A binder for this site on ribosomal protein bL21 of Campylobacter jejuni has to meet two kinds of chemistry side by side. Nonpolar side chains on the target's strands and a neighbouring loop offer a surface to bury, while a lysine, a glutamine and exposed backbone need polar partners if they lose their water.

The target sequence is: MYAIIKHSGKQYKVSVGDELKLDHFEAESKASIEVSEVLAINDKELKVGAPFVAGAKVVLEVINHGKDKKVVIYKKRRRKDSKLKRGFRRQFTRVVVKDIKA

The starting design, a helical minibinder of 71 residues, is: GGPPPGPLSEEERELIRKMIEVARELARQGEREYVEDYFEIVLDMADSEELRREYLRLRERLLEEVERARQ

Backbone model:
Amino acid sequence: MYAIIKHSGKQYKVSVGDELKLDHFEAESKASIEVSEVLAINDKELKVGAPFVAGAKVVLEVINHGKDKKVVIYKKRRRKDSKLKRGFRRQFTRVVVKDIKA
Amino acid sequence: GGPPPGPLSEEERELIRKMIEVARELARQGEREYVEDYFEIVLDMADSEELRREYLRLRERLLEEVERARQ
């Protein structure tokens, strides 16, 4: 059983028990987050929304927050000696999938 | 190294087929953002450059349909 959810303009294929890094949002550890923007669910049968599956929800629990390792993207690599991009770290909120309700 | 065609399960193939089917309907309705949302998922599942190029070509065709539907 899995679901595909949309959160902050990004899509995630998730199953119960999965941990994922979402774009950062304000929440305390152990907060319960309910996602209703569910693009697809595959339980006993595959349901794909147009664009969202009506009545479907995915329950997430916040684990913690953090920053990814720095990412050097193409716009700054042409100089190699540029020091402007050393701290480019995307913030995230780590969550675990607790339940998928179809 | 495992097989180069990618580890798409039958379940994943069915998901891709269904998502593309829905994306065609969304394109006919002029829903550009949702067509793009669906193809982000489809492209992420592509395990080969050949399959990825095929999905990119299909995406471009559907975005052309979006433009036609908006007229």

Its first helix lies against target I4, L46, V48 and A50, and its second runs from the target's P51 and F52 loop past K6 and Q11. All structures and outcomes here come from computational prediction, and none is measured. Each variant is made from, and compared with, the working design, meaning the best so far.

The first replacement is K18Q, in the first helix, where the lysine rests against target L46 and V48. The variant ranks about the same and is not kept. Glutamine touches the same residues, which suggests that the contact comes from the side chain's carbon stem and does not require a positive charge.

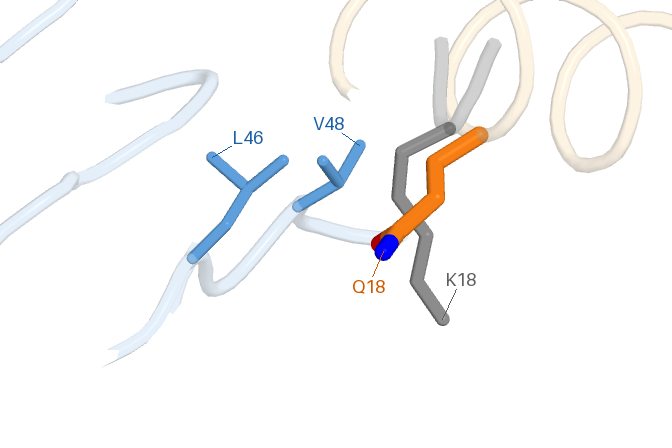
K18Q beside target L46 and V48, with the old side chain in gray, the new one in orange and target residues in blue. These views use one predicted model apiece and draw its polar contacts as dashes; only those that persist from model to model count as bonds in the text.

E40D shortens a second-helix glutamate that lies against target Q11. Predicted binding is essentially unchanged, and E40 stays. The aspartate only grazes Q11, so that contact probably contributes little.

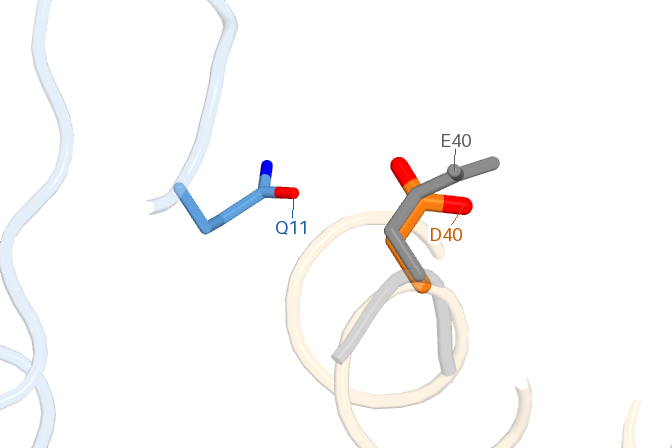
E40D shown with target Q11.

E40R puts a long, positive side chain in place of the same glutamate next to target Q11. This variant also ranks level with the starting design, which remains the working design. Arginine keeps the contact with Q11, and the position appears indifferent to the sign of its charge.

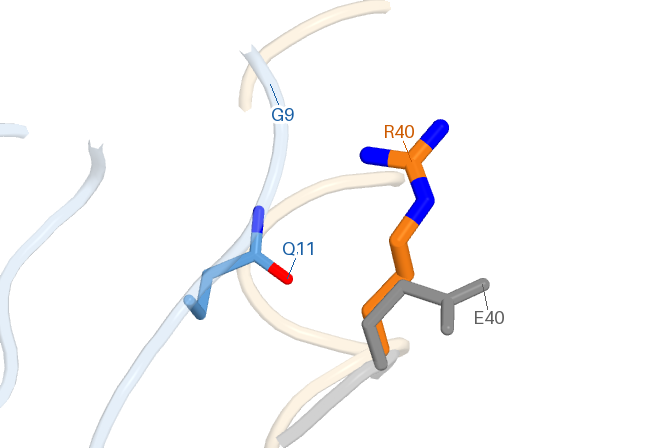
E40R with target G9 and Q11.

D37K reverses a charge one turn earlier on that helix, where the aspartate lies against target K6, forms a salt bridge with it and hydrogen bonds to target Q11. The variant ranks far worse and is dropped. The binder can no longer be placed reliably, so no new contacts can be read. A likely cause is that attraction to K6 has become repulsion between lysines.

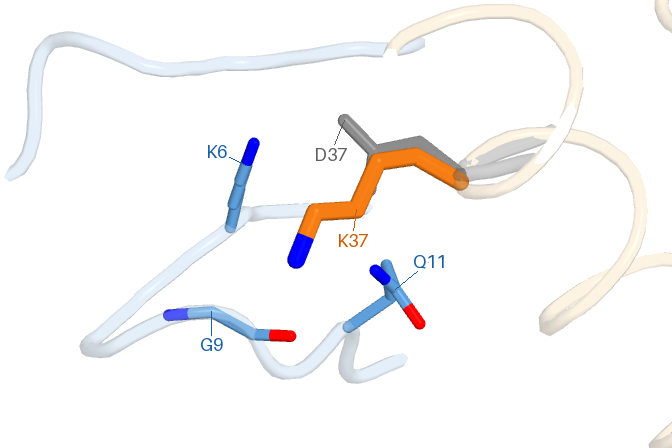
D37K laid onto the earlier design's pose, with target K6, G9 and Q11.

Y38H replaces a second-helix tyrosine that touches target V48 and P51 and hydrogen bonds to the backbone of G49 and P51. It outperforms the starting design in silico and becomes the working design. Histidine retains the bond to G49 and the contact with P51, giving up the rest. The smaller ring may fit more easily against the strand's backbone, although the contacts alone do not explain the gain.

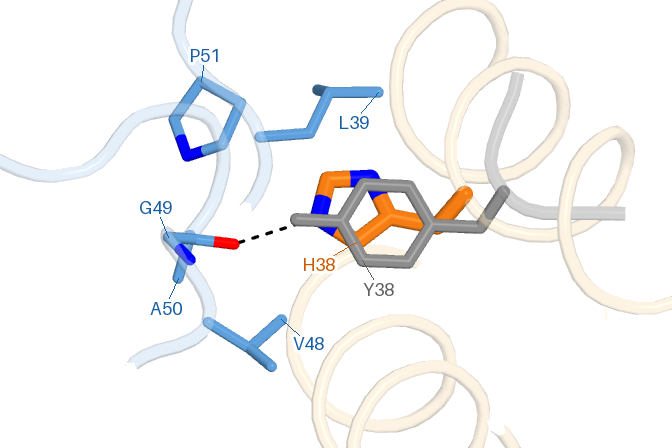
Y38H among target L39, V48, G49, A50 and P51.

With H38 in place, D37H substitutes a ring for the carboxylate that engages target K6 and Q11. The replacement is predicted to weaken binding greatly, and D37 stays. Histidine still touches K6 and hydrogen bonds to it, but the salt bridge and the bond to Q11 are gone. A mostly neutral ring seems a poor substitute for a full negative charge beside this lysine.

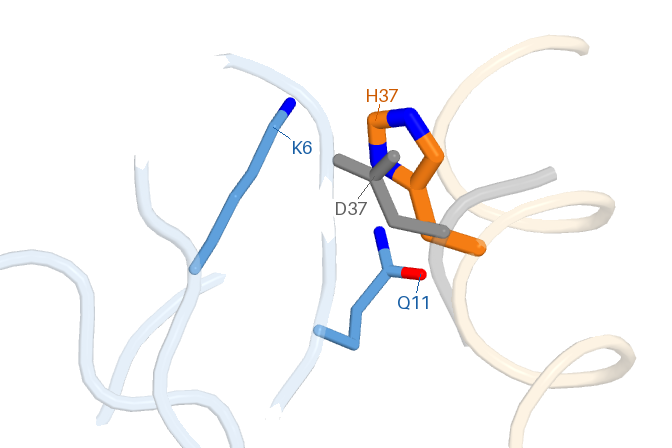
D37H with target K6 and Q11.

L15F/Y34V/E40Q alters both interface helices. Binder L15 sits against target Y2, I4 and L46, binder Y34 covers target P51 and F52, and binder E40 now only brushes target Q11. The variant ranks far worse and is discarded. Its position on the target is uncertain. Crowding at position 15 or lost loop coverage at 34 seems more plausible than an effect at the tolerant position 40, but the replacements cannot be separated here.

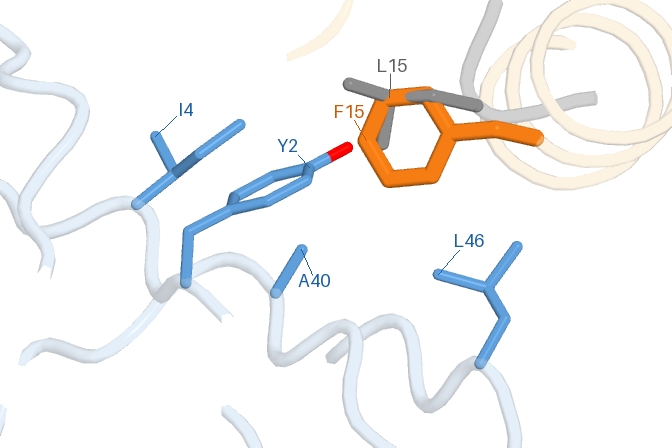
L15F with target Y2, I4, A40 and L46.

D37E adds a methylene to the aspartate that pairs with target K6 and Q11, preserving its charge. It underperforms the working design in silico and is not kept. Glutamate maintains the salt bridge to K6 but loses the hydrogen bond to Q11. Binder E33 also loses its own salt bridge to K6, and binder I41 trades contact with target Q11 for L39. The penalty is smaller than with lysine or histidine, suggesting that charge supplies part of what this position needs and aspartate's short reach supplies the geometry.

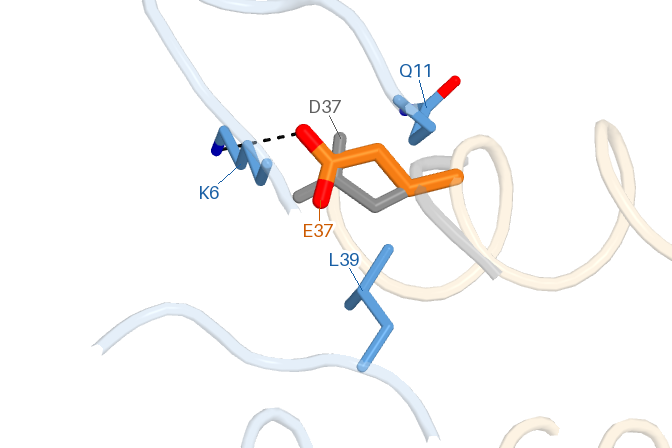
D37E shown with target K6, Q11 and L39.

K18D places a short acid where the binder's lysine lies along target L46 and V48. The variant ranks far worse, so K18 remains. No dependable arrangement of the complex emerges. Unlike glutamine, aspartate has very little stem, and it probably holds its charge too close to these nonpolar residues. It is also less favorable within a helix.

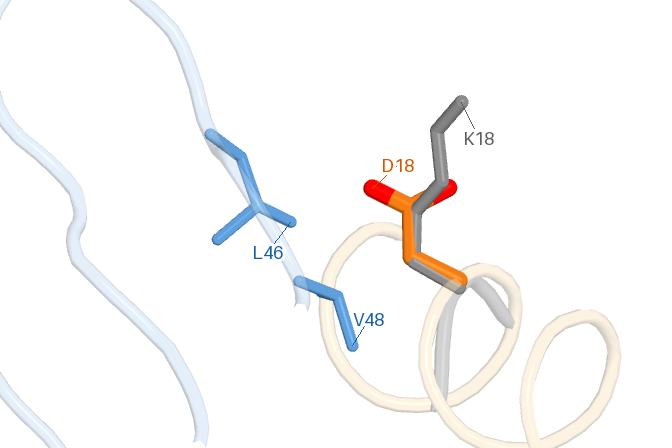
K18D superimposed on the earlier design's pose, beside target L46 and V48.

Y34L exchanges the second-helix ring over target P51 and F52 for a branched aliphatic side chain. This is predicted to weaken binding, and the tyrosine is retained. Leucine reaches P51 but not F52. Elsewhere, binder M19 loses contact with target V48, and binder H38 loses its bond to the target G49 backbone. A flat aromatic face suits proline and phenylalanine rings, and it may also steady the neighbouring contacts.

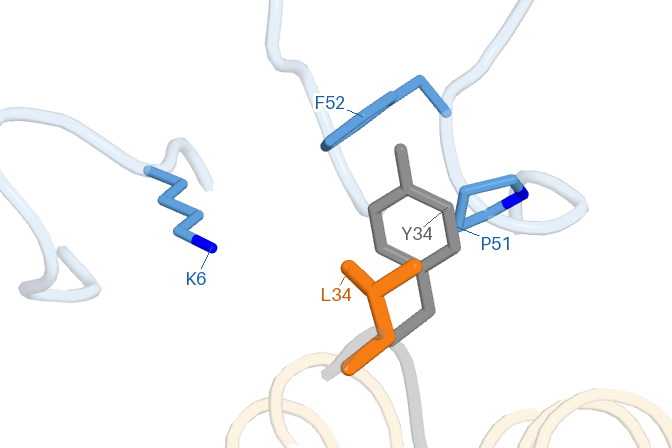
Y34L with target K6, P51 and F52.

Y34R gives a positive charge to the same position, where tyrosine meets target P51 and F52. The variant underperforms by a wide margin in silico and is set aside. Arginine touches both loop residues, but its charge comes close to target K6, and binder H38 loses its hold on target G49 and P51. Repulsion from K6 could explain why arginine fares worse than leucine despite reaching more of the loop.

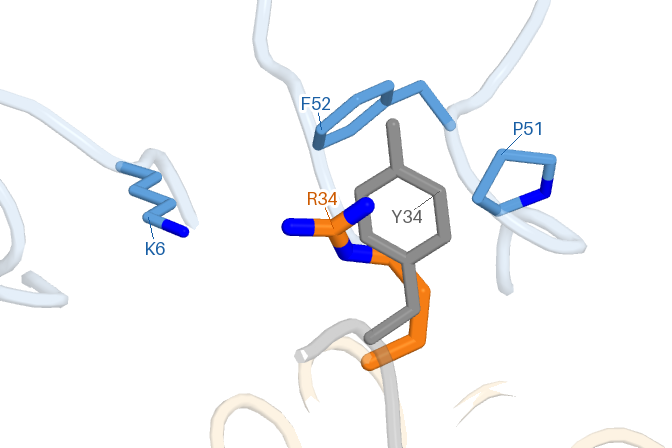
Y34R shown with target K6, P51 and F52.

I41V removes a carbon from the second-helix isoleucine that contacts target I4 and Q11. The variant ranks better, and the working design now carries Y38H/I41V. Valine has the same partners, so the contacts offer no direct explanation. Perhaps the smaller side chain lets the helix settle more comfortably on the strands.

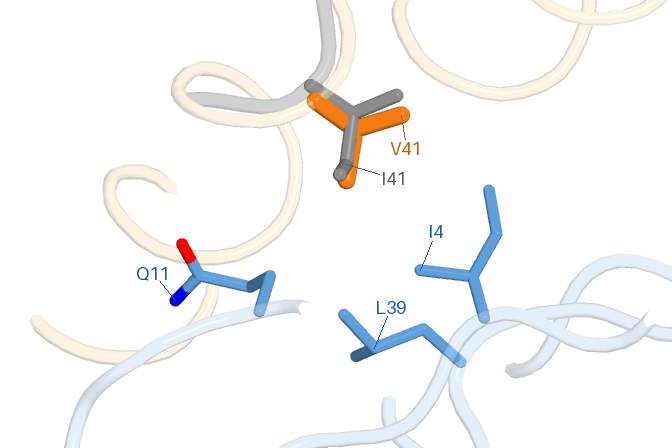
I41V with target I4, Q11 and L39.

K18M swaps the lysine against target L46 and V48 for a nonpolar side chain of similar length. It is predicted to weaken binding sharply and is not adopted. The prediction gives the binder no trustworthy placement, leaving the cause unclear, since methionine would seem to suit such neighbours. Taken with the glutamine and aspartate results, this may mean that the position prefers a carbon stem ending in a polar, non-acidic group.

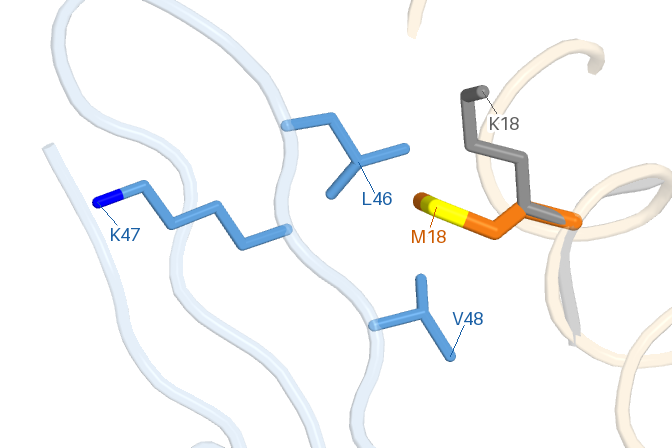
K18M laid onto the earlier design's pose, with target L46, K47 and V48.

E11K reverses a charge near the start of the first helix, where the glutamate hydrogen bonds to target N42. The variant ranks worse, and E11 stays. Lysine bonds instead to the backbone of target D43 and K44, while binder L15 loses target I4 and binder V41 loses target Q11. The new bonds may draw the binder away from more useful packing.

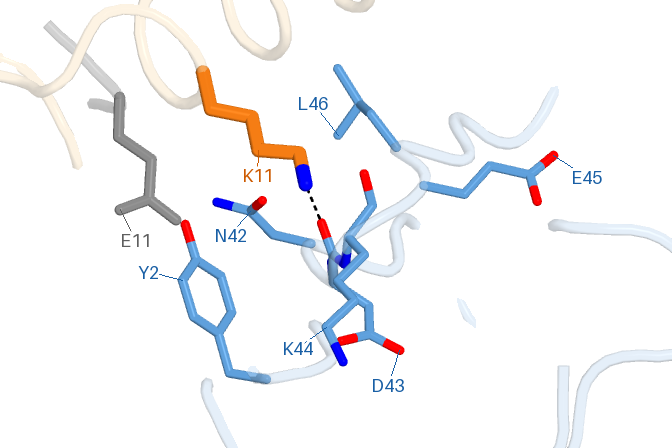
E11K with target Y2 and the stretch from N42 to L46.

E11A/K18V/M19Q changes first-helix residues that respectively bond to target N42, lie along target L46 and V48, and touch target V48. The combination heavily underperforms in silico and is dropped. The binder adopts a different pose, in which its A11 has no lasting partner, its V18 meets target Y2, I4 and K13, and its Q19 hydrogen bonds to target Q11. The original fit along L46 and V48 has probably been undermined, though no single replacement can be blamed.

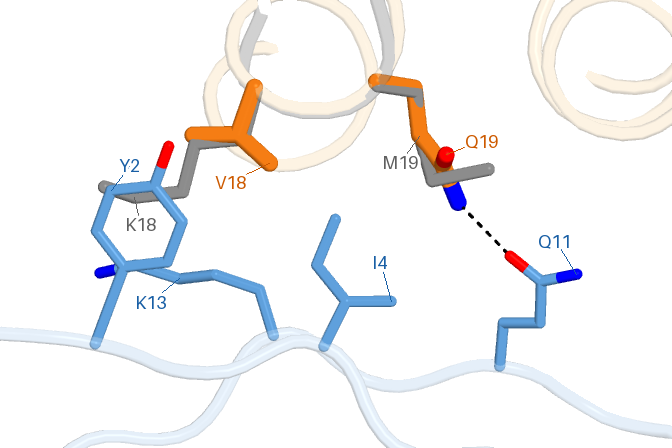
K18V and M19Q with the old binder laid onto the new pose, beside target Y2, I4, Q11 and K13.

L15Y introduces a phenol ring where the binder's leucine nestles among target Y2, I4 and L46. The variant ranks far worse and is not kept. Tyrosine retains I4 and L46 and exchanges Y2 for target A40, while binder H38, on the other helix, comes away from target G49 and P51. The larger side chain likely acts as a wedge that shifts the binder.

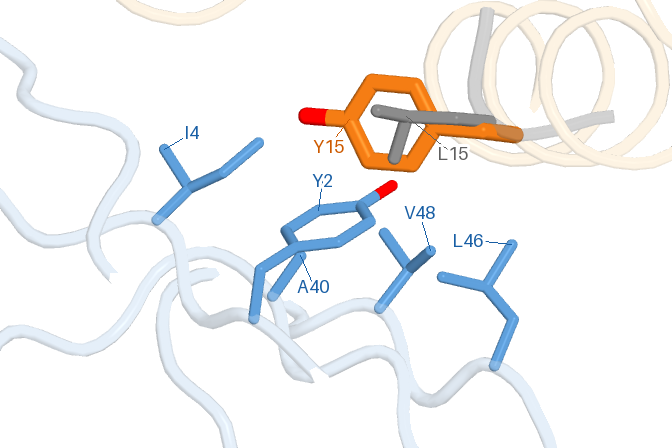
L15Y among target Y2, I4, A40, L46 and V48.

K18Q/V22A/V66A replaces the lysine on target L46 and V48, a first-helix valine on target V48 and A50, and a third-helix valine with no persistent target contact. Together they are predicted to strengthen binding, and all three enter the working design. Binder Q18 keeps the lysine's partners, A22 touches only target A50, and A66 remains out of steady contact. Binder L26 now reaches target P51, and binder H38 reaches target L39. Less bulk at position 22 may allow a closer approach, but neither alanine is tested alone, so the gain belongs to the set.

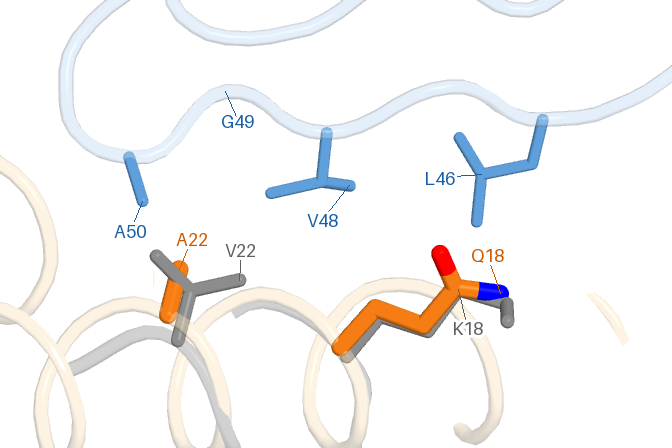
V22A and K18Q with target L46, V48, G49 and A50.

L15Y is made on this new background, where the leucine still contacts target Y2, I4 and L46. It again ranks far worse, and L15 is retained. This time the binder finds no well-defined position. The changes nearby apparently do not make room for a large ring with a polar tip.

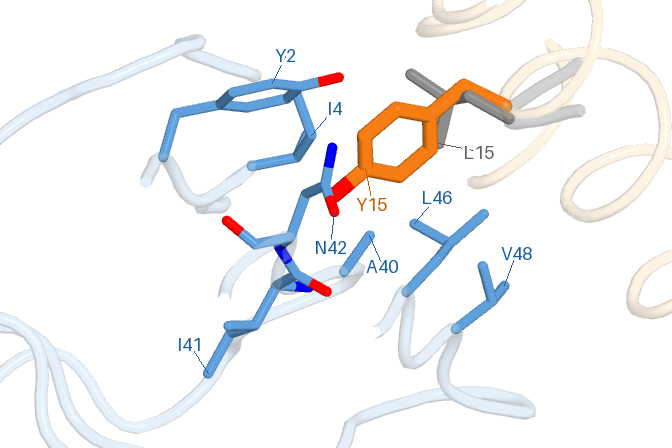
L15Y with target Y2, I4, A40, I41, N42, L46 and V48.

V41W puts an indole in place of the binder valine that touches target I4 and Q11. A large loss of binding strength is predicted, and V41 stays. Tryptophan keeps I4 but meets target K13 instead of Q11. Binder D37 loses its side-chain hydrogen bond to Q11, and one involving backbone appears instead. Bulk here seems to disturb the adjacent polar contacts, consistent with valine ranking above isoleucine.

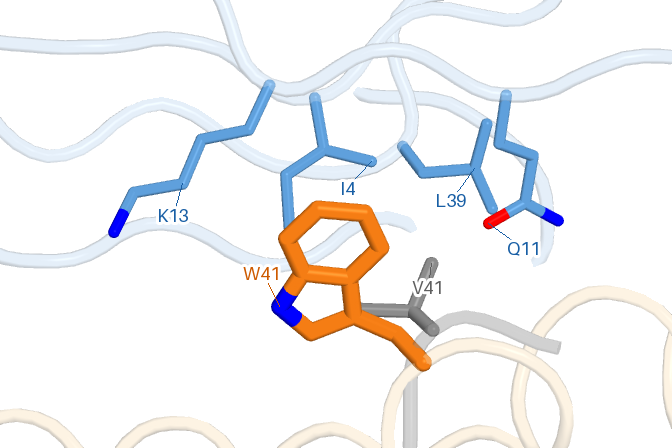
V41W with target I4, Q11, K13 and L39.

The best design overall carries K18Q/V22A/Y38H/I41V/V66A. It ranks far better than the starting design, and its interface is predicted with confidence.

Its sequence is: GGPPPGPLSEEERELIRQMIEAARELARQGEREYVEDHFEVVLDMADSEELRREYLRLRERLLEEAERARQ

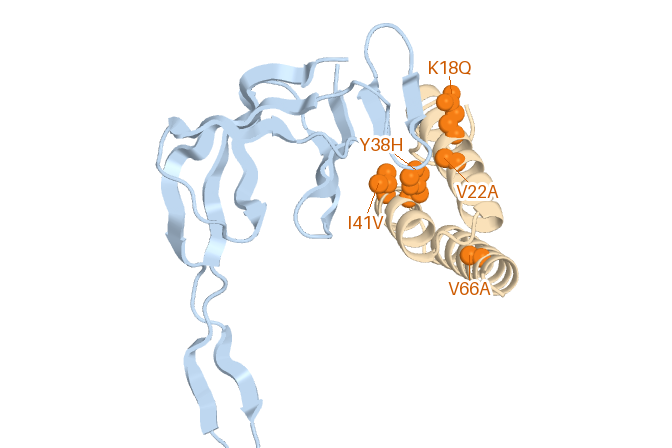
The whole final complex, with the target in pale blue, the binder in pale orange and the side chains that differ from the start as orange spheres.

On the polar side of this site, the predictions favor an aspartate at binder position 37, which engages target K6 and Q11 together, with binder E33 also pairing with K6. A longer acid at 37 ranks lower, and histidine or lysine far lower. At the target's loop, they favor tyrosine at binder position 34 over P51 and F52, and histidine at binder position 38, bonded to the G49 backbone and touching L39 and P51. Binder position 40 accepts either charge, while position 11 does better with glutamate than with lysine.

Across the nonpolar surface, the predictions favor modest size: leucine at binder position 15 against target Y2, I4 and L46, and valine at 41 against target I4 and Q11. Binder M19, A22 and L26 cover target V48, A50 and P51, though the alanine is supported only as part of a combination. Binder position 18 suits lysine or glutamine lying along target L46 and V48. The replacements to avoid are positive charge at binder positions 34 and 37 near target K6, loss of the ring at 34, large aromatics at 15 or 41, and aspartate or methionine at 18.